A protein surface that mixes oily and charged side chains sets a binder two tasks at once: it must cover the nonpolar patch closely, yet leave the nearby charges with either water or a polar partner. The site considered here, on a bacterial addiction module antidote protein of the HigA family, posed this problem, with phenylalanines, isoleucines, leucines and methionines lying among glutamates and arginines.

The target sequence was: MNKRNFDPIHPGEILLEEFLKPMEISQEQLAEDTNIPLQKISGIVQGKQDINADIALRLGHFLGMEAQFWMNLQVRYDLIFTQTKLAEHLLKEVRPFSMMYPKTPLQSVSVSP

The starting design, a 68-residue minibinder, was: MTLEENIQIIEDFFKKYESKYIRRMYAELLQMIKDGDPKEEIDALLDLVAQIILFARKVLDEVEARRQ

In silico complex, binder last:
């Protein structure tokens, strides 16, 4: 890992440490007030489950923040986590689109008889 | 909000509060700026950090007021 590859922070860590704990809201209370199953909230704060759009909307409404905030945290986590795990492997499996198209000039494309 | 304005919000926050996660995100932000990353990517992380900080400040101010 280069110095640029900070360990990604799961949005559940942000939810727990920067929102629930300072507000003194238990995971049980959050589950009750958002109607998200407690097991799912537990999985999220442990970094084992994703925040999807339904959860983001519920958390946003409950906390008075835009759901997009939660979705942006999740997208950032997913991209960094995946890139960190698959960086060299991905470069070998995926060929970038060539910007040197067309290999054959358009005027040389033959019309089939 | 400008990059300079957001940086000032973050610096002011650290005068009163420590957070491992906000500091990690801020360290990454500063490295992205140093490396000349695309402005849109810098702005995206900056917005996330600023939103967390502004929310945390509201909570901390409310708790402090109740203890008065």
């Amino acid at each position: 890992m280069n110095k640029r590859n900070f360990d990604p922070i799961h949005p559940g860590e942000i939810l727990l440490e920067e929102f629930l704990k300072p507000m003194e809201i238990s995971q049980e209370q959050l589950a009750e007030d958002t109607n998200i199953p407690l097991q799912k909230i537990s999985g999220i704060v442990q970094g084992k489950q994703d925040i999807n759009a339904d959860i983001a909307l519920r958390l946003g409404h409950f906390l008075g923040m835009e759901a997009q905030f939660w979705m942006n945290l999740q997208v950032r986590y997913d991209l960094i986590f995946t890139q960190t795990k698959l960086a060299e492997h991905l470069l070998k499996e995926v060929r970038p689109f060539s910007m040197m198209y067309p290999k054959t000039p358009l005027q040389s494309v033959s019309v089939s008889p | 909000m400008t990059l300079e304005e957001n940086i000032q919000i973050i610096e002011d926050f650290f005068k009163k509060y420590e957070s491992k996660y906000i500091r990690r995100m801020y360290a990454e932000l500063l490295q992205m700026i140093k490396d000349g990353d695309p402005k849109e990517e810098i702005d995206a992380l900056l917005d996330l950090v600023a939103q967390i900080i502004l929310f945390a400040r509201k909570v901390l101010d409310e708790v402090e007021a109740r203890r008065q």

The binder met the target mainly through its second and third helices. Each step made one or two mutations in the baseline, meaning the best design up to that point. All structures and outcomes were computed rather than measured, and real binding may differ.

The first step put lysine in place of the binder's Arg24, in the second helix, and predicted binding held. The arginine had rested against the target's Ile9 and donated a hydrogen bond to the backbone of its Asp7. Lysine kept the positive charge and the Ile9 contact but lost that bond, which was therefore probably worth little. The starting design remained the baseline.

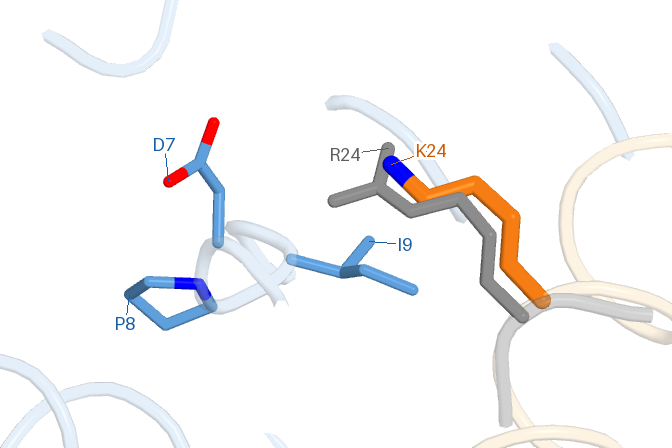
Lysine (orange) in place of the binder's Arg24 (gray), with target residues Asp7, Pro8 and Ile9 in blue. Each close-up shows one of several predicted models, with close polar atoms joined by dashes; the text goes by what most predictions agree on, which may be fewer bonds.

With aspartate in place of Glu28 and phenylalanine in place of Ile52, the predicted change in binding was a large increase. On the second helix, the shorter Asp28 preserved the contact with the target's Phe6 and the salt bridge to its Arg76. On the third, Phe52 met the same target residues as the isoleucine had: Ile14, Glu18 and Phe69. An aromatic ring may have filled that space more fully, although the credit could not be divided between the mutations.

The surrounding interface shifted too. The binder's Met25 and Met32 reached the target's Leu73 and Phe6, respectively, and its Gln51 gained a hydrogen bond to the target's Glu66. Meanwhile, binder residues Ile22, Arg24 and Phe55 let go of the target's Glu18, Asp7 and Leu63, in that order. Both mutations entered the baseline.

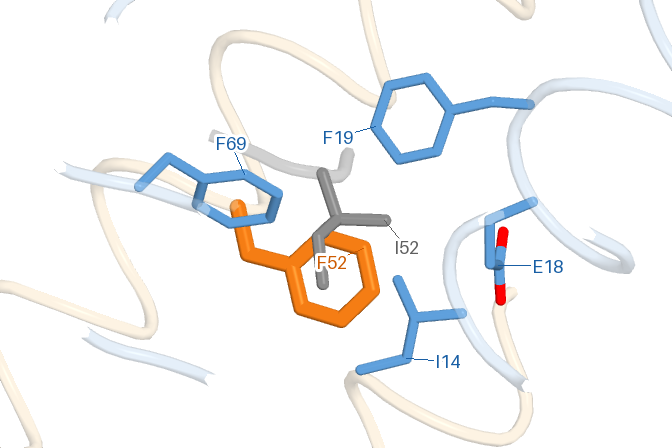
Phenylalanine in place of Ile52, with the target's Ile14, Glu18, Phe19 and Phe69.

Next came tyrosine in place of Leu45, in the third helix: predicted binding went down. Leucine had lain against the target's Arg76, and tyrosine did the same while adding a hydrogen bond to it. However, Arg76 lost its salt bridge with the binder's Asp28 and its contact with the binder's Leu48, and Met25 came away from the target's Leu73. The new bond seemed to cost more than it returned, and Leu45 stayed.

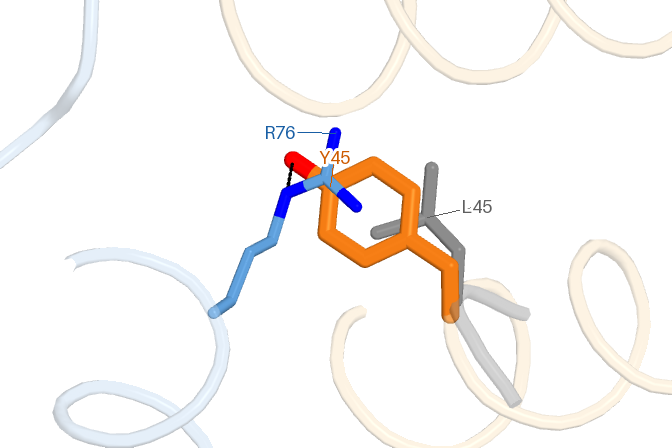
Tyrosine in place of Leu45, beside the target's Arg76.

For tyrosine in place of Phe55, further along that helix, binding was expected to be stronger than the baseline's. The ring still sat among the target's Phe19, Met65 and Phe69, but simple contact with its Glu66 became a hydrogen bond to that residue's backbone. Tyrosine can supply such a bond without giving up aromatic packing, which plausibly outweighed the loss of the binder's Leu48 contact with target Arg76 and its Gln51 hydrogen bond to target Asn72. Tyr55 was carried forward.

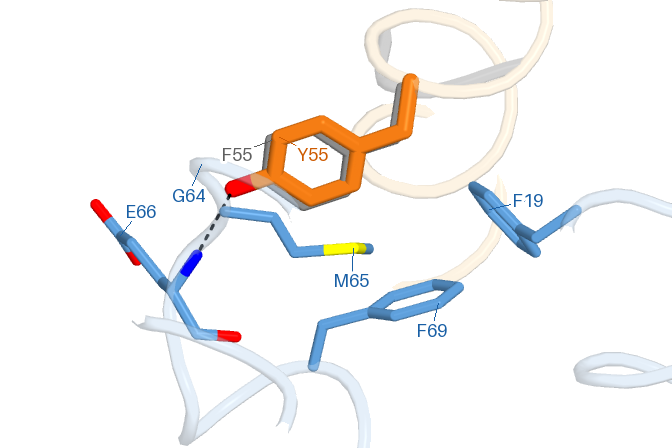
Tyrosine in place of Phe55, with the target's Phe19, Gly64, Met65, Glu66 and Phe69.

With serine in place of Asp28 and valine in place of Leu48, binding was predicted to deteriorate sharply. Asp28 had touched the target's Phe6 and paired with its Arg76, while Leu48 had covered its Phe69, Asn72 and Leu73. The variant could not be placed reliably on the target, so its contacts were unknown. Serine lacks the charge for a salt bridge, and valine is shorter than leucine and less suited to a helix; either could have mattered. Neither was kept.

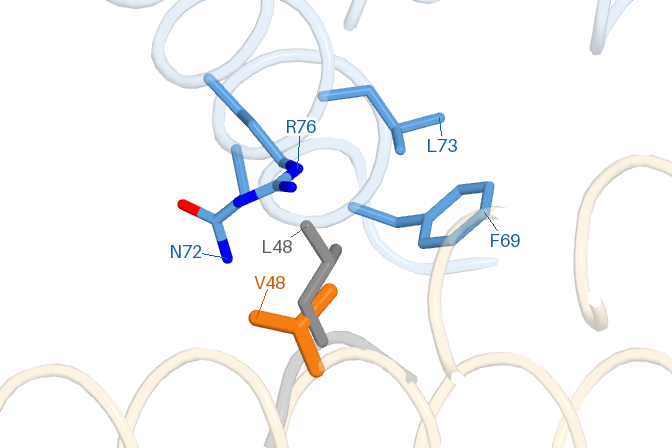
Valine in place of Leu48, overlaid on the baseline's pose, with the target's Phe69, Asn72, Leu73 and Arg76.

The following step put alanine in place of Ile53 and arginine in place of Lys58, both in the third helix, and modelled binding improved. Position 53 had no lasting contact with the target before or after. Lys58 had none either, whereas arginine formed hydrogen bonds to the backbone of the target's Leu63 and Gly64. Its broad guanidinium group suits neighbouring carbonyl oxygens, making this a tempting explanation, but alanine favors helices and might have helped indirectly. Both joined the baseline.

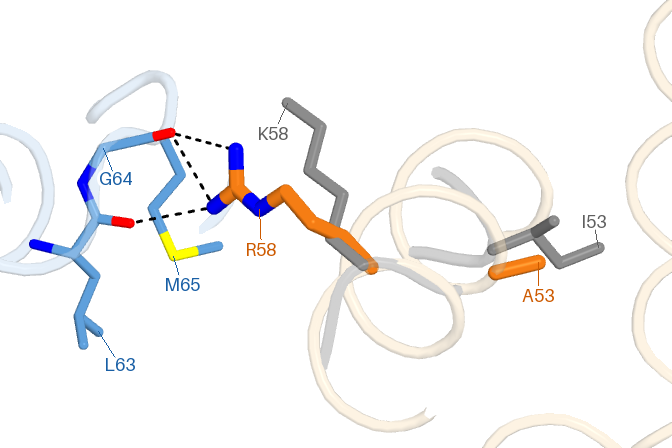
Arginine in place of Lys58 and alanine in place of Ile53, with the target's Leu63, Gly64 and Met65.

For phenylalanine in place of Val59, the computed change in binding was negligible. Valine had touched the target's Phe19, Pro22 and Met23; the ring gave up Pro22 and reached Leu63 and Met65. The binder's Phe52 also gained the target's Phe19, and its Glu62 and Val63 met the target's Met23. The wider contact brought no evident benefit, so Val59 remained.

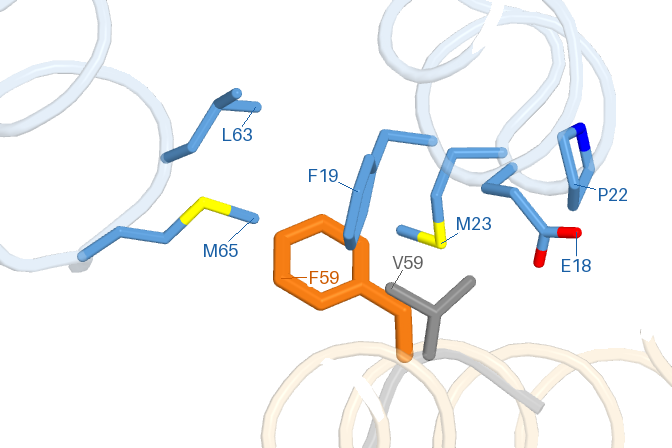
Phenylalanine in place of Val59, with the target's Glu18, Phe19, Pro22, Met23, Leu63 and Met65.

Then came arginine in place of Tyr21 and serine in place of Met32, both in the second helix: predicted binding fell steeply. Tyr21 had spread across the target's Ile9, Glu13, Ile14, Glu17 and Glu18, with a hydrogen bond to Glu13, and Met32 had leaned on its Phe6. No trustworthy arrangement of the new complex emerged. Arginine might seem a natural partner for those glutamates, but charge may have been a poor substitute for the ring's packing, and the small serine could have added to the loss. The pair was dropped.

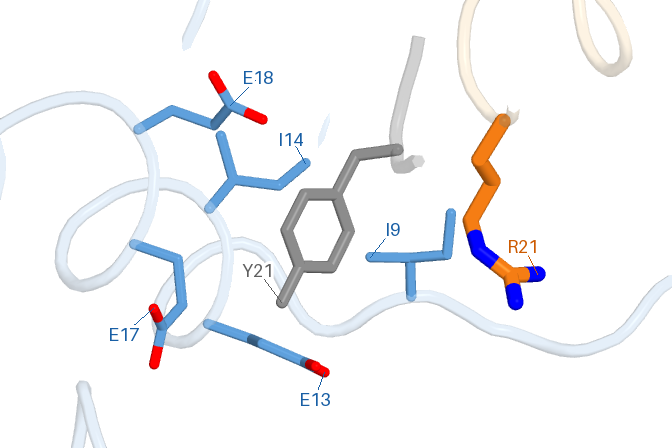
Arginine in place of Tyr21, overlaid on the baseline's pose, with the target's Ile9, Glu13, Ile14, Glu17 and Glu18.

For proline in place of both Asp37 and Tyr55, binding was expected to be far weaker than the baseline's. Asp37, in a loop, had formed a salt bridge with the target's Arg4, and Tyr55 had supplied aromatic packing and the bond to the target's Glu66 backbone. The variant's position on the target was uncertain. Proline offers neither a charge nor an aromatic ring and, lacking an amide hydrogen, may also have disrupted the third helix. The baseline stood.

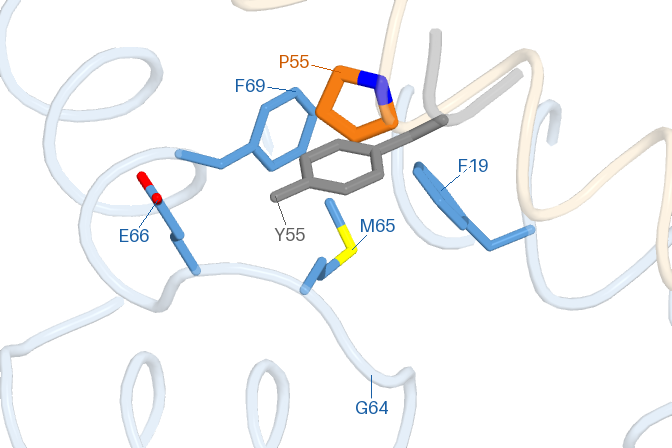
Proline in place of Tyr55, with the target's Phe19, Gly64, Met65, Glu66 and Phe69.

With arginine in place of Gln51, in the third helix, binding was predicted to persist about unchanged. Glutamine had hydrogen-bonded to the target's Glu66 and touched its Phe69. Arginine made a salt bridge with Glu66 but left Phe69, while the binder's Tyr55 gained a hydrogen bond to Glu66. Pairing charges means partly stripping them of water, so the exchange may have been roughly even. Gln51 was retained.

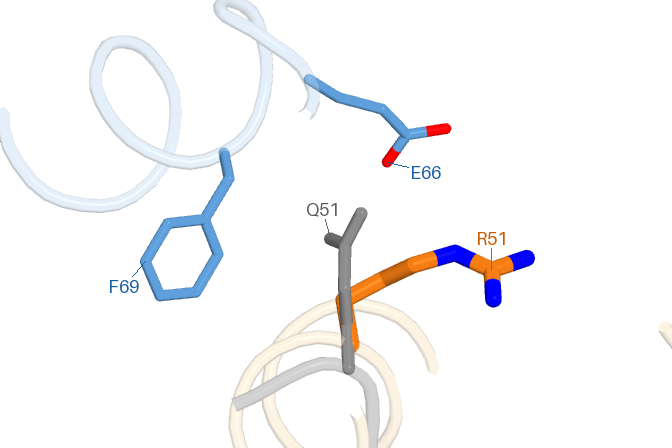
Arginine in place of Gln51, with the target's Glu66 and Phe69.

Another step combined lysine in place of Arg24 with aspartate in place of Gln51, and modelled binding held. Lys24 kept the target's Ile9 and also touched its Asp7. Asp51 lost the hydrogen bond to the target's Glu66 and only grazed its Phe69. Since position 51 had now accepted either charge, its link to Glu66 appeared dispensable. Neither mutation was adopted.

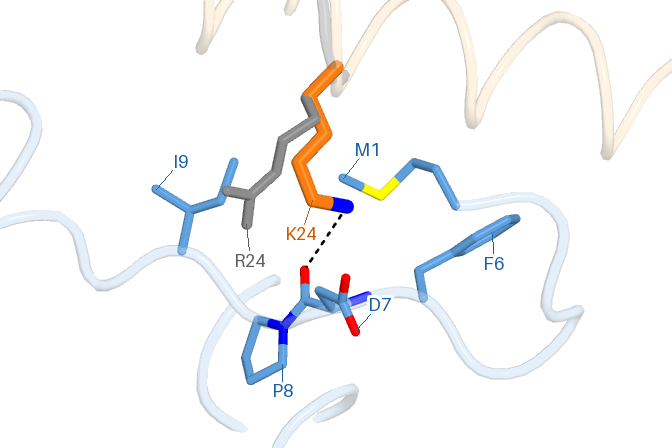
Lysine in place of Arg24, with the target's Met1, Phe6, Asp7, Pro8 and Ile9.

Glutamate in place of Met32, together with arginine in place of Val63, brought no appreciable change in predicted binding. Glu32 stayed against the target's Phe6 and added a salt bridge to its Arg76. Late in the third helix, Arg63 maintained valine's contact with the target's Pro22, whose backbone gained a hydrogen bond from the binder's Arg66. Competition from water may again have cancelled the polar gains, and the baseline was unchanged.

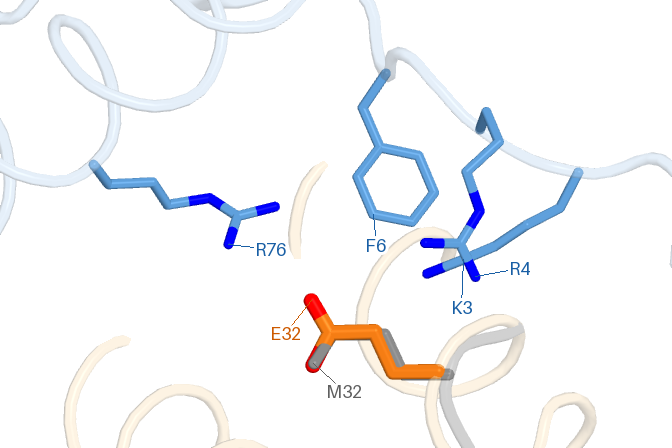
Glutamate in place of Met32, with the target's Lys3, Arg4, Phe6 and Arg76.

Next were aspartate in place of Met25 and methionine in place of Phe52: computed binding went down a long way. Position 25 traded nonpolar contact with the target's Leu73 for a salt bridge to its Arg76. Met52 kept the target's Phe69 and reached Leu73, but abandoned Ile14 and Glu18. A charge near the oily patch and a flexible chain replacing a rigid ring were both plausible causes, which this step could not separate. Both mutations were discarded.

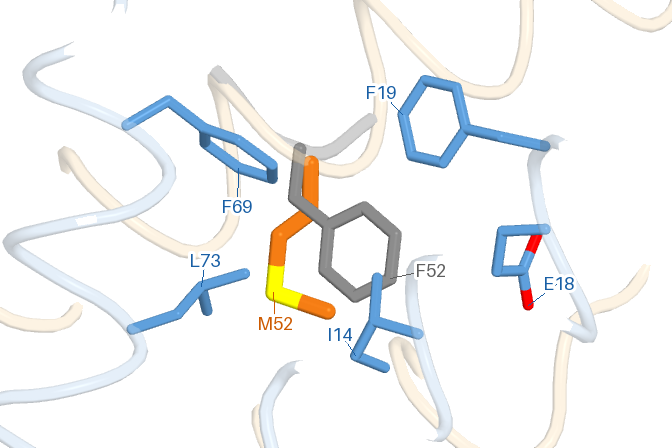
Methionine in place of Phe52, with the target's Ile14, Glu18, Phe19, Phe69 and Leu73.

For alanine in place of Arg58 and phenylalanine in place of Val59, binding was expected to be on par with the baseline's. Alanine lost the hydrogen bonds to the target's Leu63 and Gly64. Phe59 again exchanged the target's Pro22 for Leu63 and Met65, and binder residues Phe52 and Glu62 gained target residues Phe19 and Met23, respectively. Because Phe59 alone had been neutral, Arg58 appeared unnecessary, at least beside that ring, which cautioned against crediting it alone for the earlier gain. The baseline kept Arg58 and Val59.

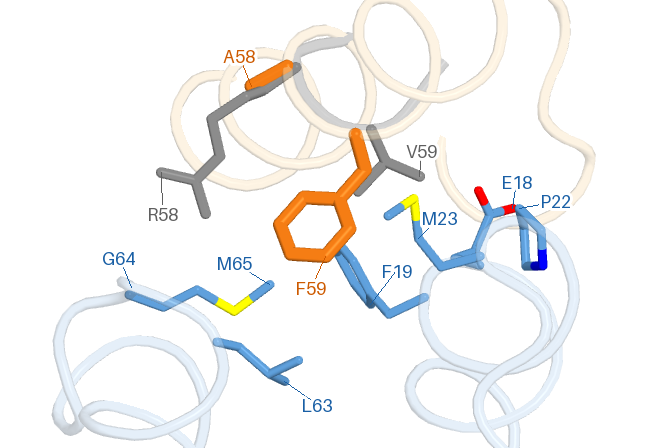
Phenylalanine in place of Val59 and alanine in place of Arg58, with the target's Glu18, Phe19, Pro22, Met23, Leu63, Gly64 and Met65.

With phenylalanine in place of both Asp28 and Arg58, binding was predicted to deteriorate. Phe28 lay against the target's Arg4 and Phe6 but could not form the salt bridge to Arg76, and the binder's Gln31 and Met32 lost hold of Phe6. Phe58 gave up arginine's backbone bonds and found no stable partner, though the binder's Arg24 gained a salt bridge to the target's Asp7. As removing Arg58 had just been tolerated, position 28 was the likelier cause, without being isolated. Neither mutation was kept.

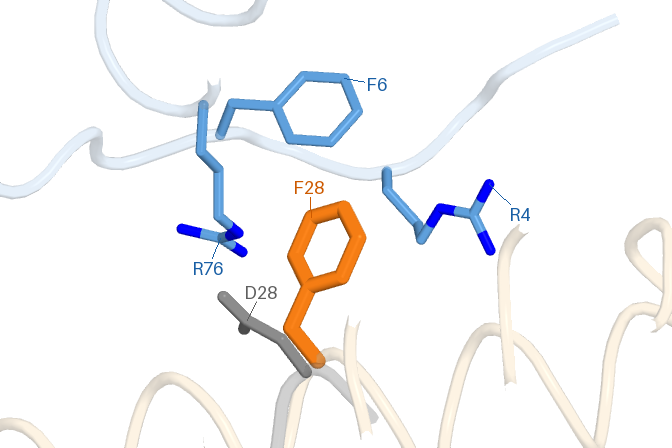
Phenylalanine in place of Asp28, with the target's Arg4, Phe6 and Arg76.

A further step put alanine in place of Arg24 and phenylalanine in place of Leu45, and predicted binding held. Ala24 merely brushed the target's Ile9, again suggesting that the arginine contributed little. Phe45 rested on the target's Arg76 as leucine had, hinting that tyrosine's earlier trouble came from its hydroxyl more than its ring, although the surrounding sequence differed. The baseline stayed as it was.

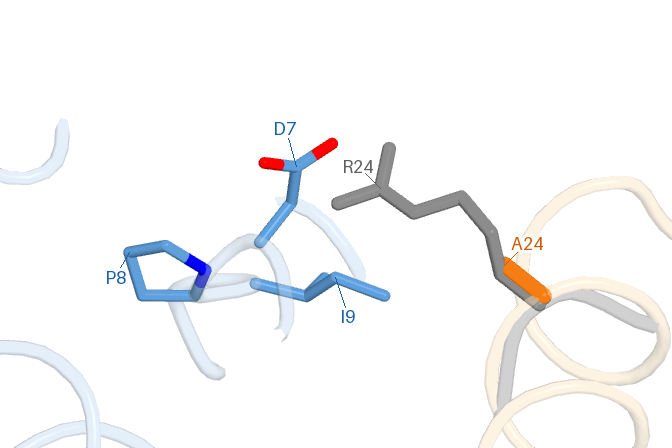
Alanine in place of Arg24, with the target's Asp7, Pro8 and Ile9.

The best design overall was: MTLEENIQIIEDFFKKYESKYIRRMYADLLQMIKDGDPKEEIDALLDLVAQFALYARRVLDEVEARRQ

It carried aspartate in place of Glu28, phenylalanine in place of Ile52, alanine in place of Ile53, tyrosine in place of Phe55 and arginine in place of Lys58. Its predicted binding was far better than the starting design's, and its interface was modelled with confidence.

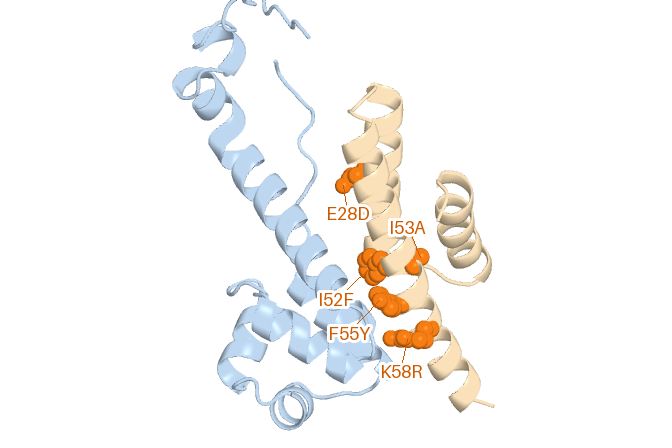
The whole final complex, with the target in pale blue, the binder in pale orange and the side chains that differ from the start as orange spheres.

The predictions favored a binder that covered the target's nonpolar patch with aromatic rings: Phe52 against the target's Ile14 and Phe69, Tyr55 against its Phe19, Met65 and Phe69, and probably Tyr21 over its Ile9 and Ile14. Only Tyr55, with its hydrogen bond to the target's backbone, was shown to help on its own. Around these rings, the favored design kept nonpolar Met25 and Leu48 on the target's Leu73, a nonpolar residue at 45, and a short acidic side chain at 28 facing the target's Arg76. Binder positions 24, 51, 59 and 63 tolerated the substitutions tried, and Arg58 appeared replaceable in at least one setting.

The predictions disfavored tyrosine at 45 and variants that removed the charge at 28, shortened Leu48, put an acid at 25, replaced the ring at 21 or 52, or set proline in the third helix, though most of that evidence came from paired mutations. Extra salt bridges brought no clear predicted gain, and an added hydrogen bond fared best where the main packing and the existing charge pairs survived.